User: What surface does this nanobody cover on its target, the lysozyme inhibitor LprI-like N-terminal domain-containing protein from Acetobacter okinawensis?

Target: MSTGDAAQGVNYAMIACMTHEDTQQDKQLNQAYKATMSRLGPAQKTALRESERAWIKNRSAPCDKKLAGEDGQMAQVDAAGCHLDETINRIIFIENYK

Starting nanobody: QVQLQESGGGLVQAGGSLRLSCKASGIDFDLVLFTWYRQAPGKERELVALINKYSVTLTVDSVKGRFTISRDNVQNTVYLEMNNLKPEDTAVYYCNAFDDATEKEYWGQGTQVTVSS

Folding the sequences together gives this model.
């Protein structure tokens, strides 16, 4: 499965699919942020705004680390999946923010 | 109107280098998966490299270590840096963009790369 042109097509498809899903989840993240902000008081709004700014600046760092060692196609696939997971986990954090 | 404008092709001797550019307009560059393909005479179009919005990349084995894909979000341009070129790299190189938001695919016109021995 993981050799030759067929394996490269699978890795391409996985990266493309995860990137597409991350784009959709990023839209959901923006919506969740707006909805949560609308229910918060002033101190909570300030805290979440600062948390979101910091998260945006650092969202890629854990995923970039997956590329720090010797670079293979699976490391790139893992990095794409990491970005998607980070976006999903942030949505959950925001939706549950108190 | 989406446009992909490829440039940087040409004639080069074996062992030489070229940098291809794909400038994108009319599209939200930050939401696009970019792919370079190539097609040699008498052969099927084949994948060369891709780059996503986070700069996650894939480069096929036949060009690994020699070709590098990158992106410039300020200039809305994707690059293919090609080093240690071989006659086997002779092909028309195409930029492909997949817009994740609209799920539409776009192709550039292609740029010819010719590597002489």
């Amino acid at each position: 499965m993981s050799t030759g042109d067929a394996a490269q097509g699978v890795n391409y498809a996985m990266i493309a699919c995860m990137t597409h899903e991350d784009t959709q989840q990023d839209k959901q993240l923006n919506q969740a942020y707006k909805a949560t902000m609308s229910r918060l008081g002033p101190a909570q709004k300030t805290a979440l705004r600062e948390s979101e700014r910091a998260w945006i600046k650092n969202r890629s760092a854990p995923c970039d680390k997956k590329l720090a060692g010797e670079d293979g196609q699976m490391a790139q696939v893992d990095a794409a999946g990491c970005h998607l997971d980070e976006t999903i986990n942030r949505i959950i954090f925001i939706e549950n923010y108190k | 109107q989406v446009q992909l404008q490829e440039s940087g092709g040409g004639l080069v001797q074996a062992g030489g280098s070229l940098r291809l550019s794909c400038k994108a307009s009319g599209i939200d560059f930050d939401l696009v998966l970019f792919t370079w393909y190539r097609q040699a005479p008498g052969k099927e179009r084949e994948l060369v490299a891709l780059i996503n919005k986070y700069s996650v990349t894939l480069t096929v084995d036949s060009v690994k270590g020699r070709f590098t894909i990158s992106r410039d979000n300020v200039q809305n341009t994707v690059y293919l840096e090609m080093n240690n070129l071989k006659p086997e790299d002779t092909a028309v190189y195409y930029c492909n963009a997949f817009d994740d938001a609209t799920e539409k695919e776009y192709w550039g016109q292609g740029t010819q790369v010719t590597v002489s021995s």

Model: It covers a mostly helical face, with target Y12, I15 and A16 beside the more polar T19, H20, D22 and T23, and a neighbouring stretch from Q73 to H83. Numbering is sequential along each chain, not an antibody scheme. All structures and binding effects here are computed, not measured. Each trial alters the nanobody and is compared with the reference, the best design so far.

User: The first trial is E103→N in CDR3. E103 packs against target H20 and hydrogen-bonds to it. What happens?

Model: The variant is predicted to bind better and becomes the reference. N103 only grazes H20, so the contacts don't explain the gain.

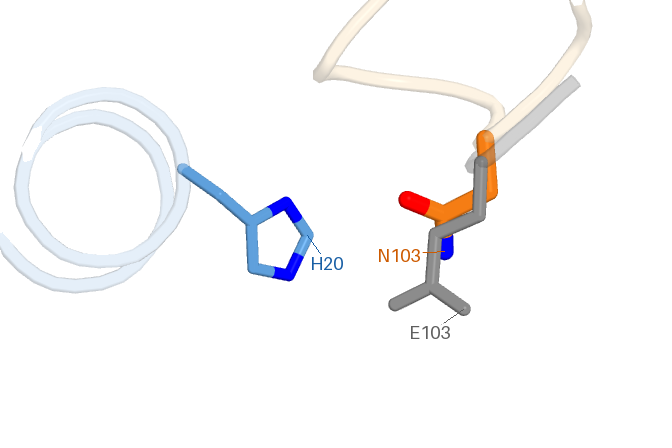
E103→N beside target H20, with the old side chain gray, the new one orange and target residues blue. Throughout, dashed lines are the polar contacts of just the one model drawn; the text follows the consensus of the predictions, so the two can differ.

User: What about L33→G/Y54→V/V56→A? L33, in CDR1, touches target A16. In CDR2, Y54 hydrogen-bonds to target D22 and R59 and lies against H83, while V56 meets target I15, Q76, A79 and A80.

Model: It is predicted to bind far worse, with no reliable pose. All three side chains shrink, probably leaving gaps.

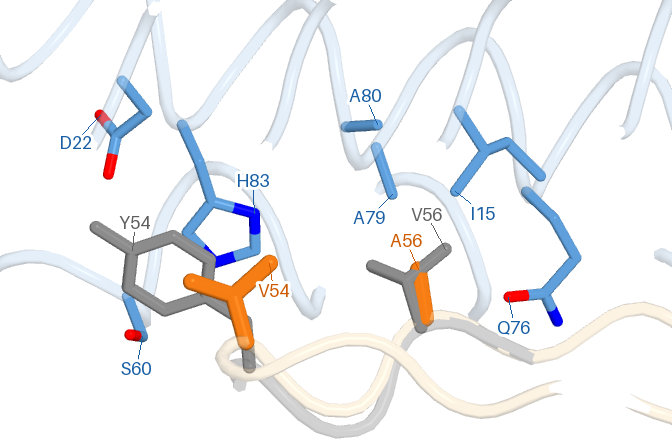
Y54→V/V56→A overlaid on the reference pose, near target D22, A79 and H83.

User: And T57→I/L58→S/A101→T? T57's backbone bonds to target Q76, L58 rests on target N11, I15 and Q73, and A101 brushes target T23 and K27.

Model: These are expected to hurt badly, and the placement becomes uncertain. Losing leucine's nonpolar bulk is a plausible cause, though it isn't isolated.

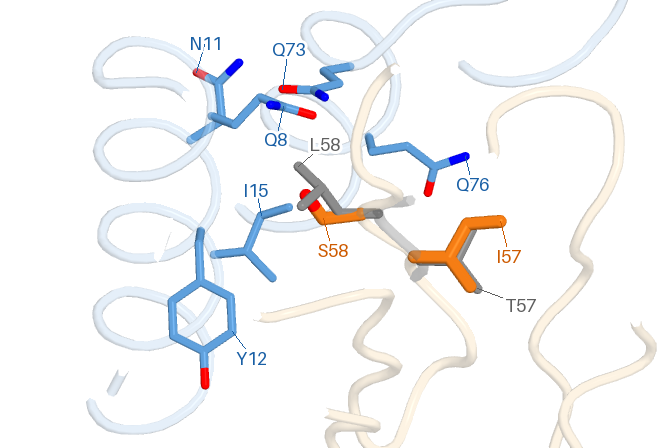
L58→S/T57→I overlaid on the reference pose, near target I15, Q73 and Q76.

User: What does Y54→G do alone, given tyrosine's contacts with target D22, R59 and H83?

Model: Predicted binding is far worse, without a dependable pose. Glycine has neither a ring for packing nor a hydroxyl for hydrogen bonding, and the site probably relies on one or both.

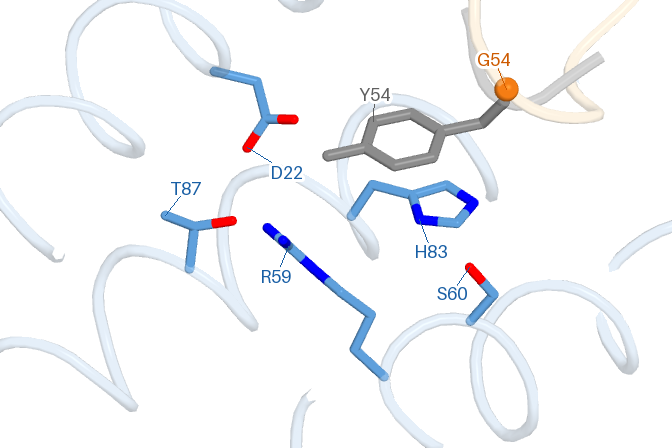
Y54→G near target D22, R59 and H83.

User: How about K53→F/L58→F/D100→E? K53 forms a salt bridge with target D22 and a hydrogen bond with T23. L58 covers target I15, and D100 lies along target T19, H20 and T23.

Model: The combination is expected to hurt greatly and yields no convincing complex. Phenylalanine cannot keep the salt bridge, but any of the three could contribute.

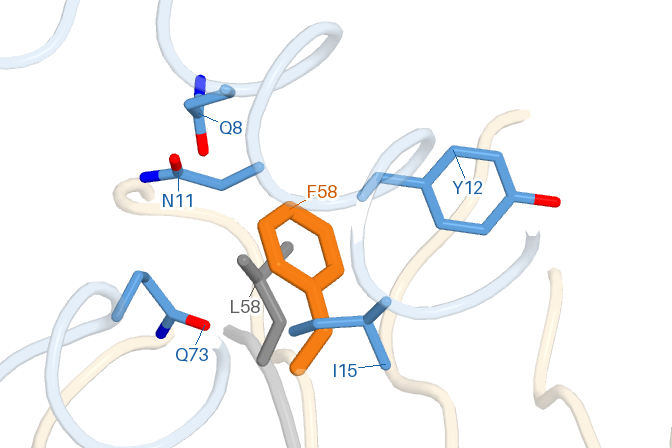
L58→F near target Y12, I15 and Q73.

User: Next is Y54→I/T59→Y/D100→P. Y54 bonds to target D22 and R59, T59's backbone bonds to target Q73, and D100 touches target T19, H20 and T23.

Model: This is predicted to bind far worse, with the pose unresolved. Losing Y54 may be enough, and proline could also distort CDR3.

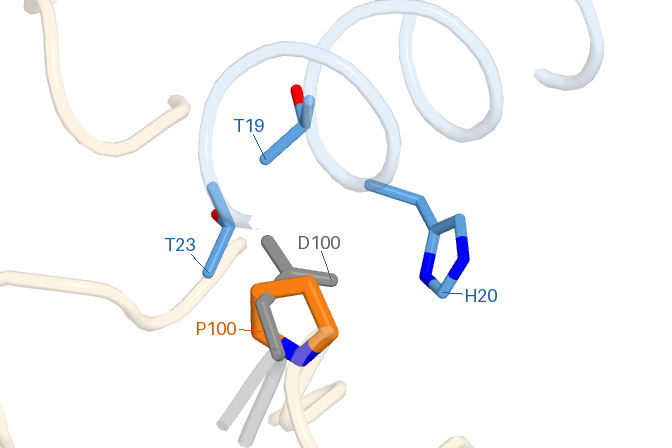
D100→P near target T19, H20 and T23.

User: And K53→H alone, where lysine pairs with target D22 and contacts T19 and T23?

Model: It is expected to hurt severely, and no clear pose emerges. Histidine is shorter and mostly uncharged at neutral pH, so it probably cannot replace lysine opposite the acidic D22.

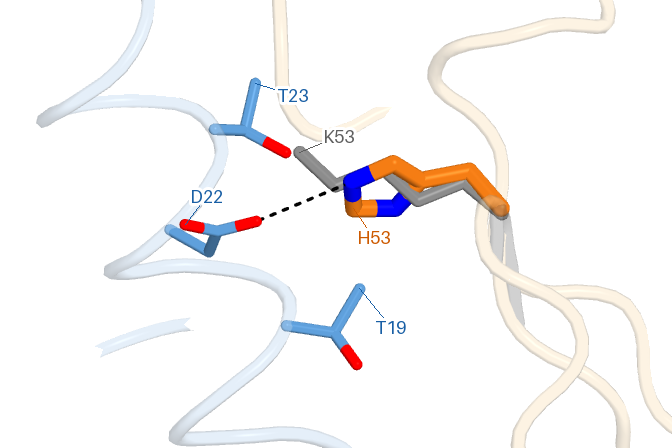
K53→H near target T19, D22 and T23.

User: What of T35→V/N52→W/T57→Q? T35 hydrogen-bonds to target Y12, N52 to target T19, and T57's backbone to target Q76.

Model: The variant is predicted to bind far worse and has no trustworthy placement. Valine lacks threonine's hydroxyl and tryptophan may crowd T19, but the effects can't be separated.

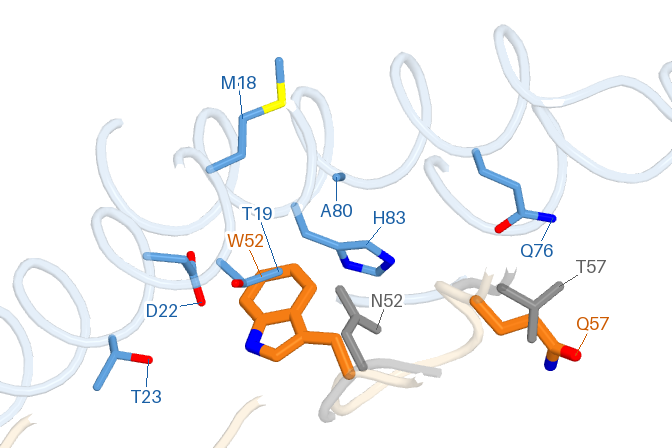
N52→W/T57→Q near target T19 and Q76.

User: L58→K replaces the leucine lying on target N11, I15 and Q73. How does it fare?

Model: Far worse, by prediction. The nanobody adopts a different pose, with K58 against target M18. A charged group is probably unwelcome in leucine's partly nonpolar site.

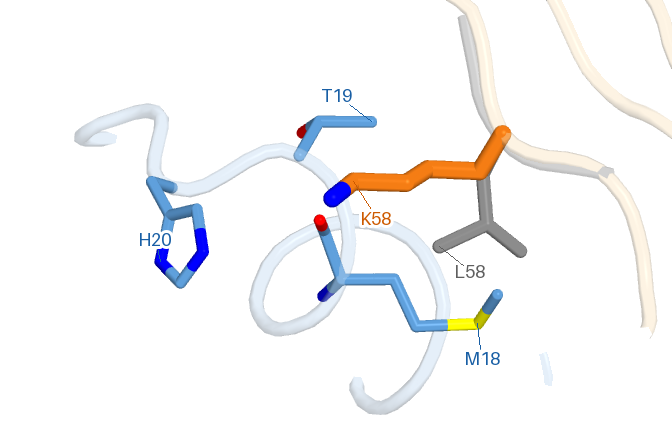
L58→K near target M18, with the old binder overlaid on the new pose.

User: And L33→Y/N52→Q/L58→Q? The old residues touch target A16, T19 and the patch around I15, respectively.

Model: They are expected to hurt heavily, leaving the pose in doubt. Added bulk at 33, a longer amide at 52 or polarity at 58 could each spoil the fit.

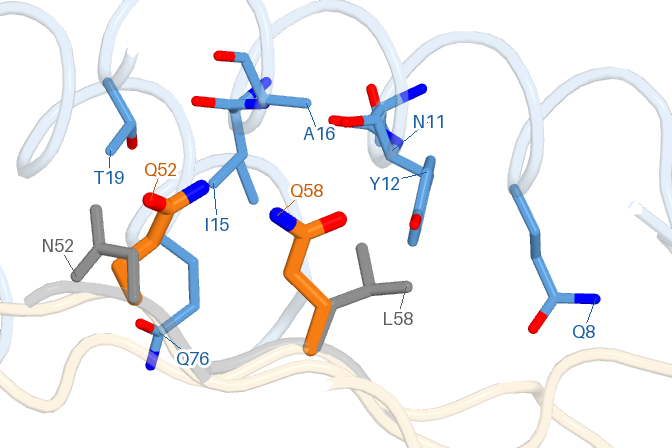
L58→Q/N52→Q overlaid on the reference pose, near target I15 and T19.

User: Now L50→V/F98→L/D100→F. L50 touches target Y12 and I15, F98 has no consistent contact, and D100 lies on target T19, H20 and T23.

Model: This is predicted to bind better, and all three carry into the new reference. V50 keeps only Y12, F100 covers the same residues as aspartate, and L98 stays clear of the target. Binder K53 loses its packing on T19 and D22. A ring may cover this helix better than a carboxylate, though no substitution is isolated.

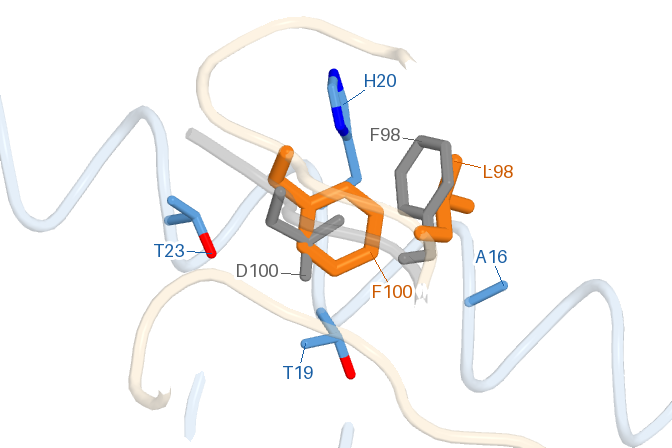
D100→F/F98→L near target T19, H20 and T23.

User: What about S55→N/F100→G/N103→T? S55 skims target Q76, F100 covers target T19, H20 and T23, and N103 grazes target H20.

Model: The set is expected to hurt. N55 still skims Q76, G100's backbone bonds to target K27, T103 rests on H20, and binder D61 gains packing on target Q8. These additions apparently don't compensate, perhaps because the ring is gone.

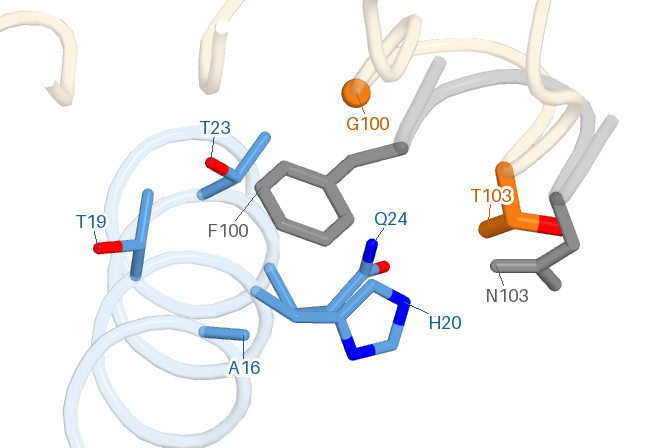
F100→G/N103→T near target T19, H20 and T23.

User: And S55→N/V56→I/N103→D? S55 and N103 lightly touch target Q76 and H20, while V56 sits on target I15, Q76, A79 and A80.

Model: Predicted binding is about the same, so the reference stays. N55 and I56 keep the old contacts, D103 hydrogen-bonds to H20, and binder F100's backbone bonds to target Q24. Tolerance of N55 here suggests the preceding loss came from position 100 or 103.

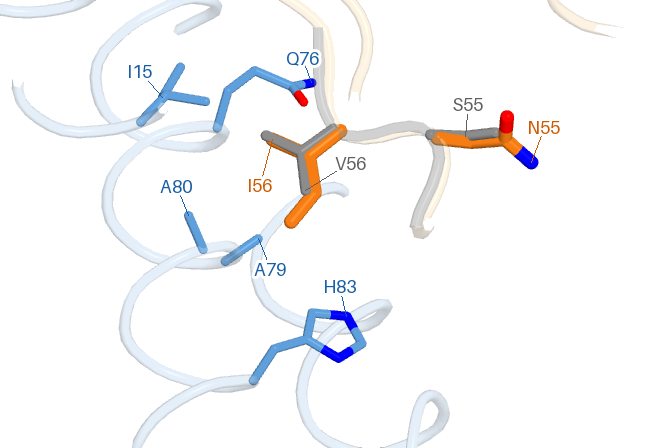
V56→I/S55→N near target Q76, A79 and A80.

User: How does A101→D/N103→D/E105→Q do? Of these CDR3 residues, only N103 touches the target, lightly at H20.

Model: It is expected to make little difference and isn't kept. D101 forms a salt bridge with target K27, the bonds from D103 to H20 and F100 to Q24 recur, and Q105 makes no lasting contact. Polar pairs at the edge may barely repay the cost of shedding water.

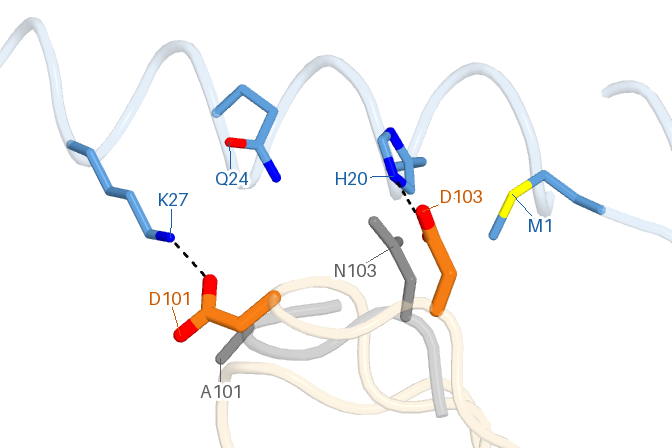
N103→D/A101→D near target H20 and K27.

User: What about L58→F alone, replacing leucine against target N11, I15 and Q73?

Model: It is predicted to bind worse. The ring reaches target Q8 and Y12 and keeps N11 and Q73, but loses I15. Since lysine also fares poorly, leucine's shape probably matters along with its nonpolar character.

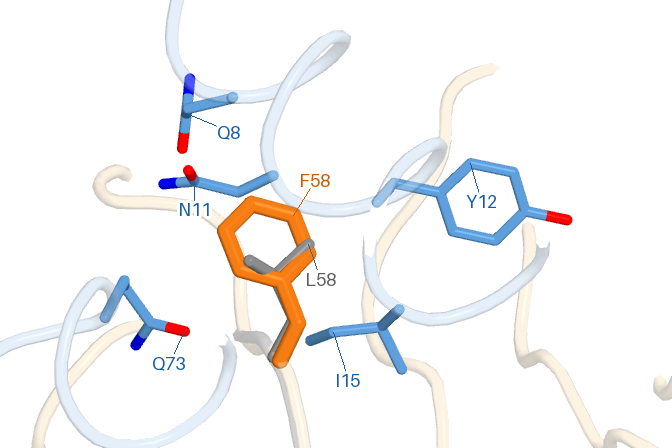
L58→F near target Q8, Y12 and I15.

User: And D30→S/V32→T/V56→I? The two CDR1 residues have no regular target contact, and V56 touches target I15, Q76, A79 and A80.

Model: These are expected to help and join the reference. S30 and T32 remain off the target, I56 keeps all but I15, and binder K53 regains its packing on T19 and D22. Isoleucine also appeared in a neutral trial, so an indirect CDR1 effect is possible, but the cause is unclear.

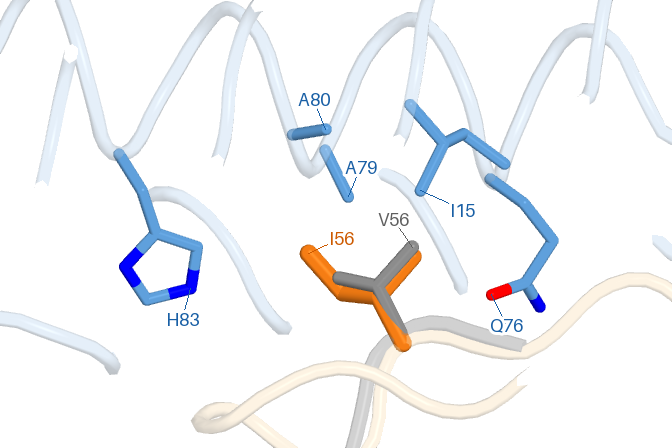
V56→I near target Q76, A79 and A80.

User: What happens with L33→P/I56→L/F100→E? L33 touches target Y12 and A16, and I56 target Q76, A79 and A80. F100 spans target A16 to T23, with a backbone bond to Q24.

Model: The design is predicted to bind far worse, with no settled pose. Proline may bend CDR1, leucine branches differently from isoleucine, and glutamate puts a charge where the ring lay.

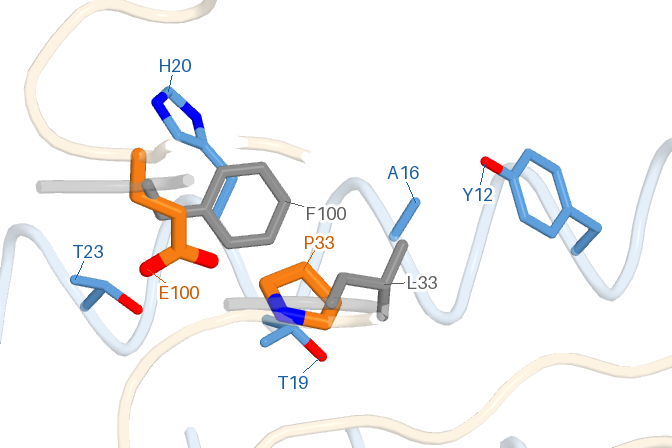
F100→E/L33→P overlaid on the reference pose, near target Y12, A16 and H20.

User: And Y54→E/I56→R/T59→V? Y54 bonds to target D22 and R59, I56 covers target A79 and A80, and T59's backbone bonds to target Q73.

Model: A large drop in binding is predicted, and the placement is unreliable. Glutamate may repel D22, while arginine seems ill suited to a patch of alanines.

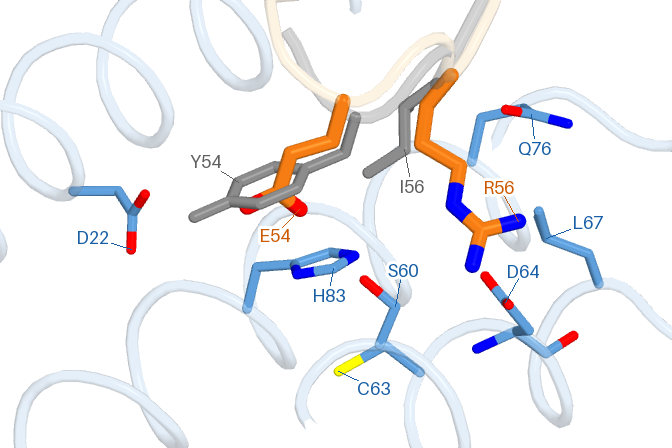
I56→R/Y54→E overlaid on the reference pose, near target D22, Q76 and H83.

User: How about L33→F/Y54→W/F100→W? L33 meets target Y12 and A16, Y54 target D22, R59 and H83, and F100 the target helix around H20.

Model: They are expected to hurt a great deal, with no credible pose. Each side chain grows, which may overcrowd the interface, and tyrosine's hydroxyl is lost.

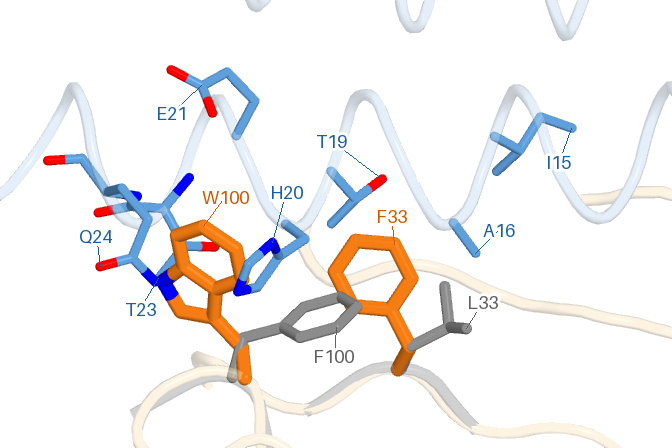
F100→W/L33→F overlaid on the reference pose, near target A16, T19 and H20.

User: Which design is best overall, and what does this target want?

Model: The best carries D30→S/V32→T/L50→V/V56→I/F98→L/D100→F/E103→N. It is predicted to bind far better than the start, with a confidently modelled interface.

Final nanobody: QVQLQESGGGLVQAGGSLRLSCKASGIDFSLTLFTWYRQAPGKERELVAVINKYSITLTVDSVKGRFTISRDNVQNTVYLEMNNLKPEDTAVYYCNALDFATNKEYWGQGTQVTVSS

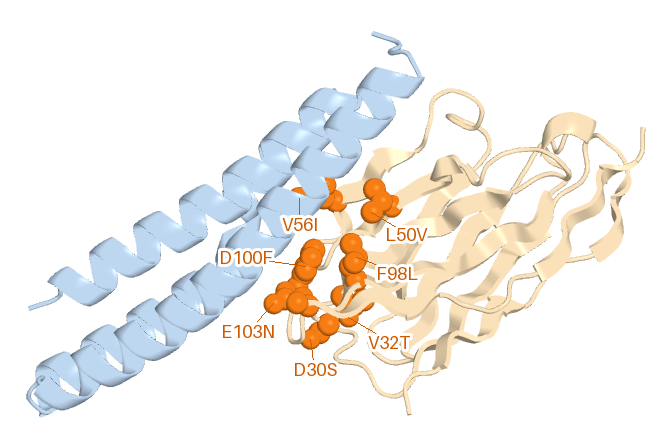
The final complex, target pale blue and binder pale orange, with side chains that differ from the start as orange spheres.

The predictions favor an interface built on CDR2. Single substitutions support keeping K53's positive charge opposite target D22, Y54's ring and hydroxyl by target D22, R59 and H83, and L58's aliphatic chain on target I15.

Combined trials suggest, less firmly, leucine at 33 against target Y12 and A16, asparagine at 52 by target T19, valine or isoleucine at 56 over target A79 and A80, and phenylalanine at 100 along target T19, H20 and T23. At 103, asparagine is favored over glutamate.

The predictions argue against stripping the side chain at 54, dropping the charge at 53, or placing lysine or phenylalanine at 58. Extra charged contacts at the CDR3 edge bring no predicted gain.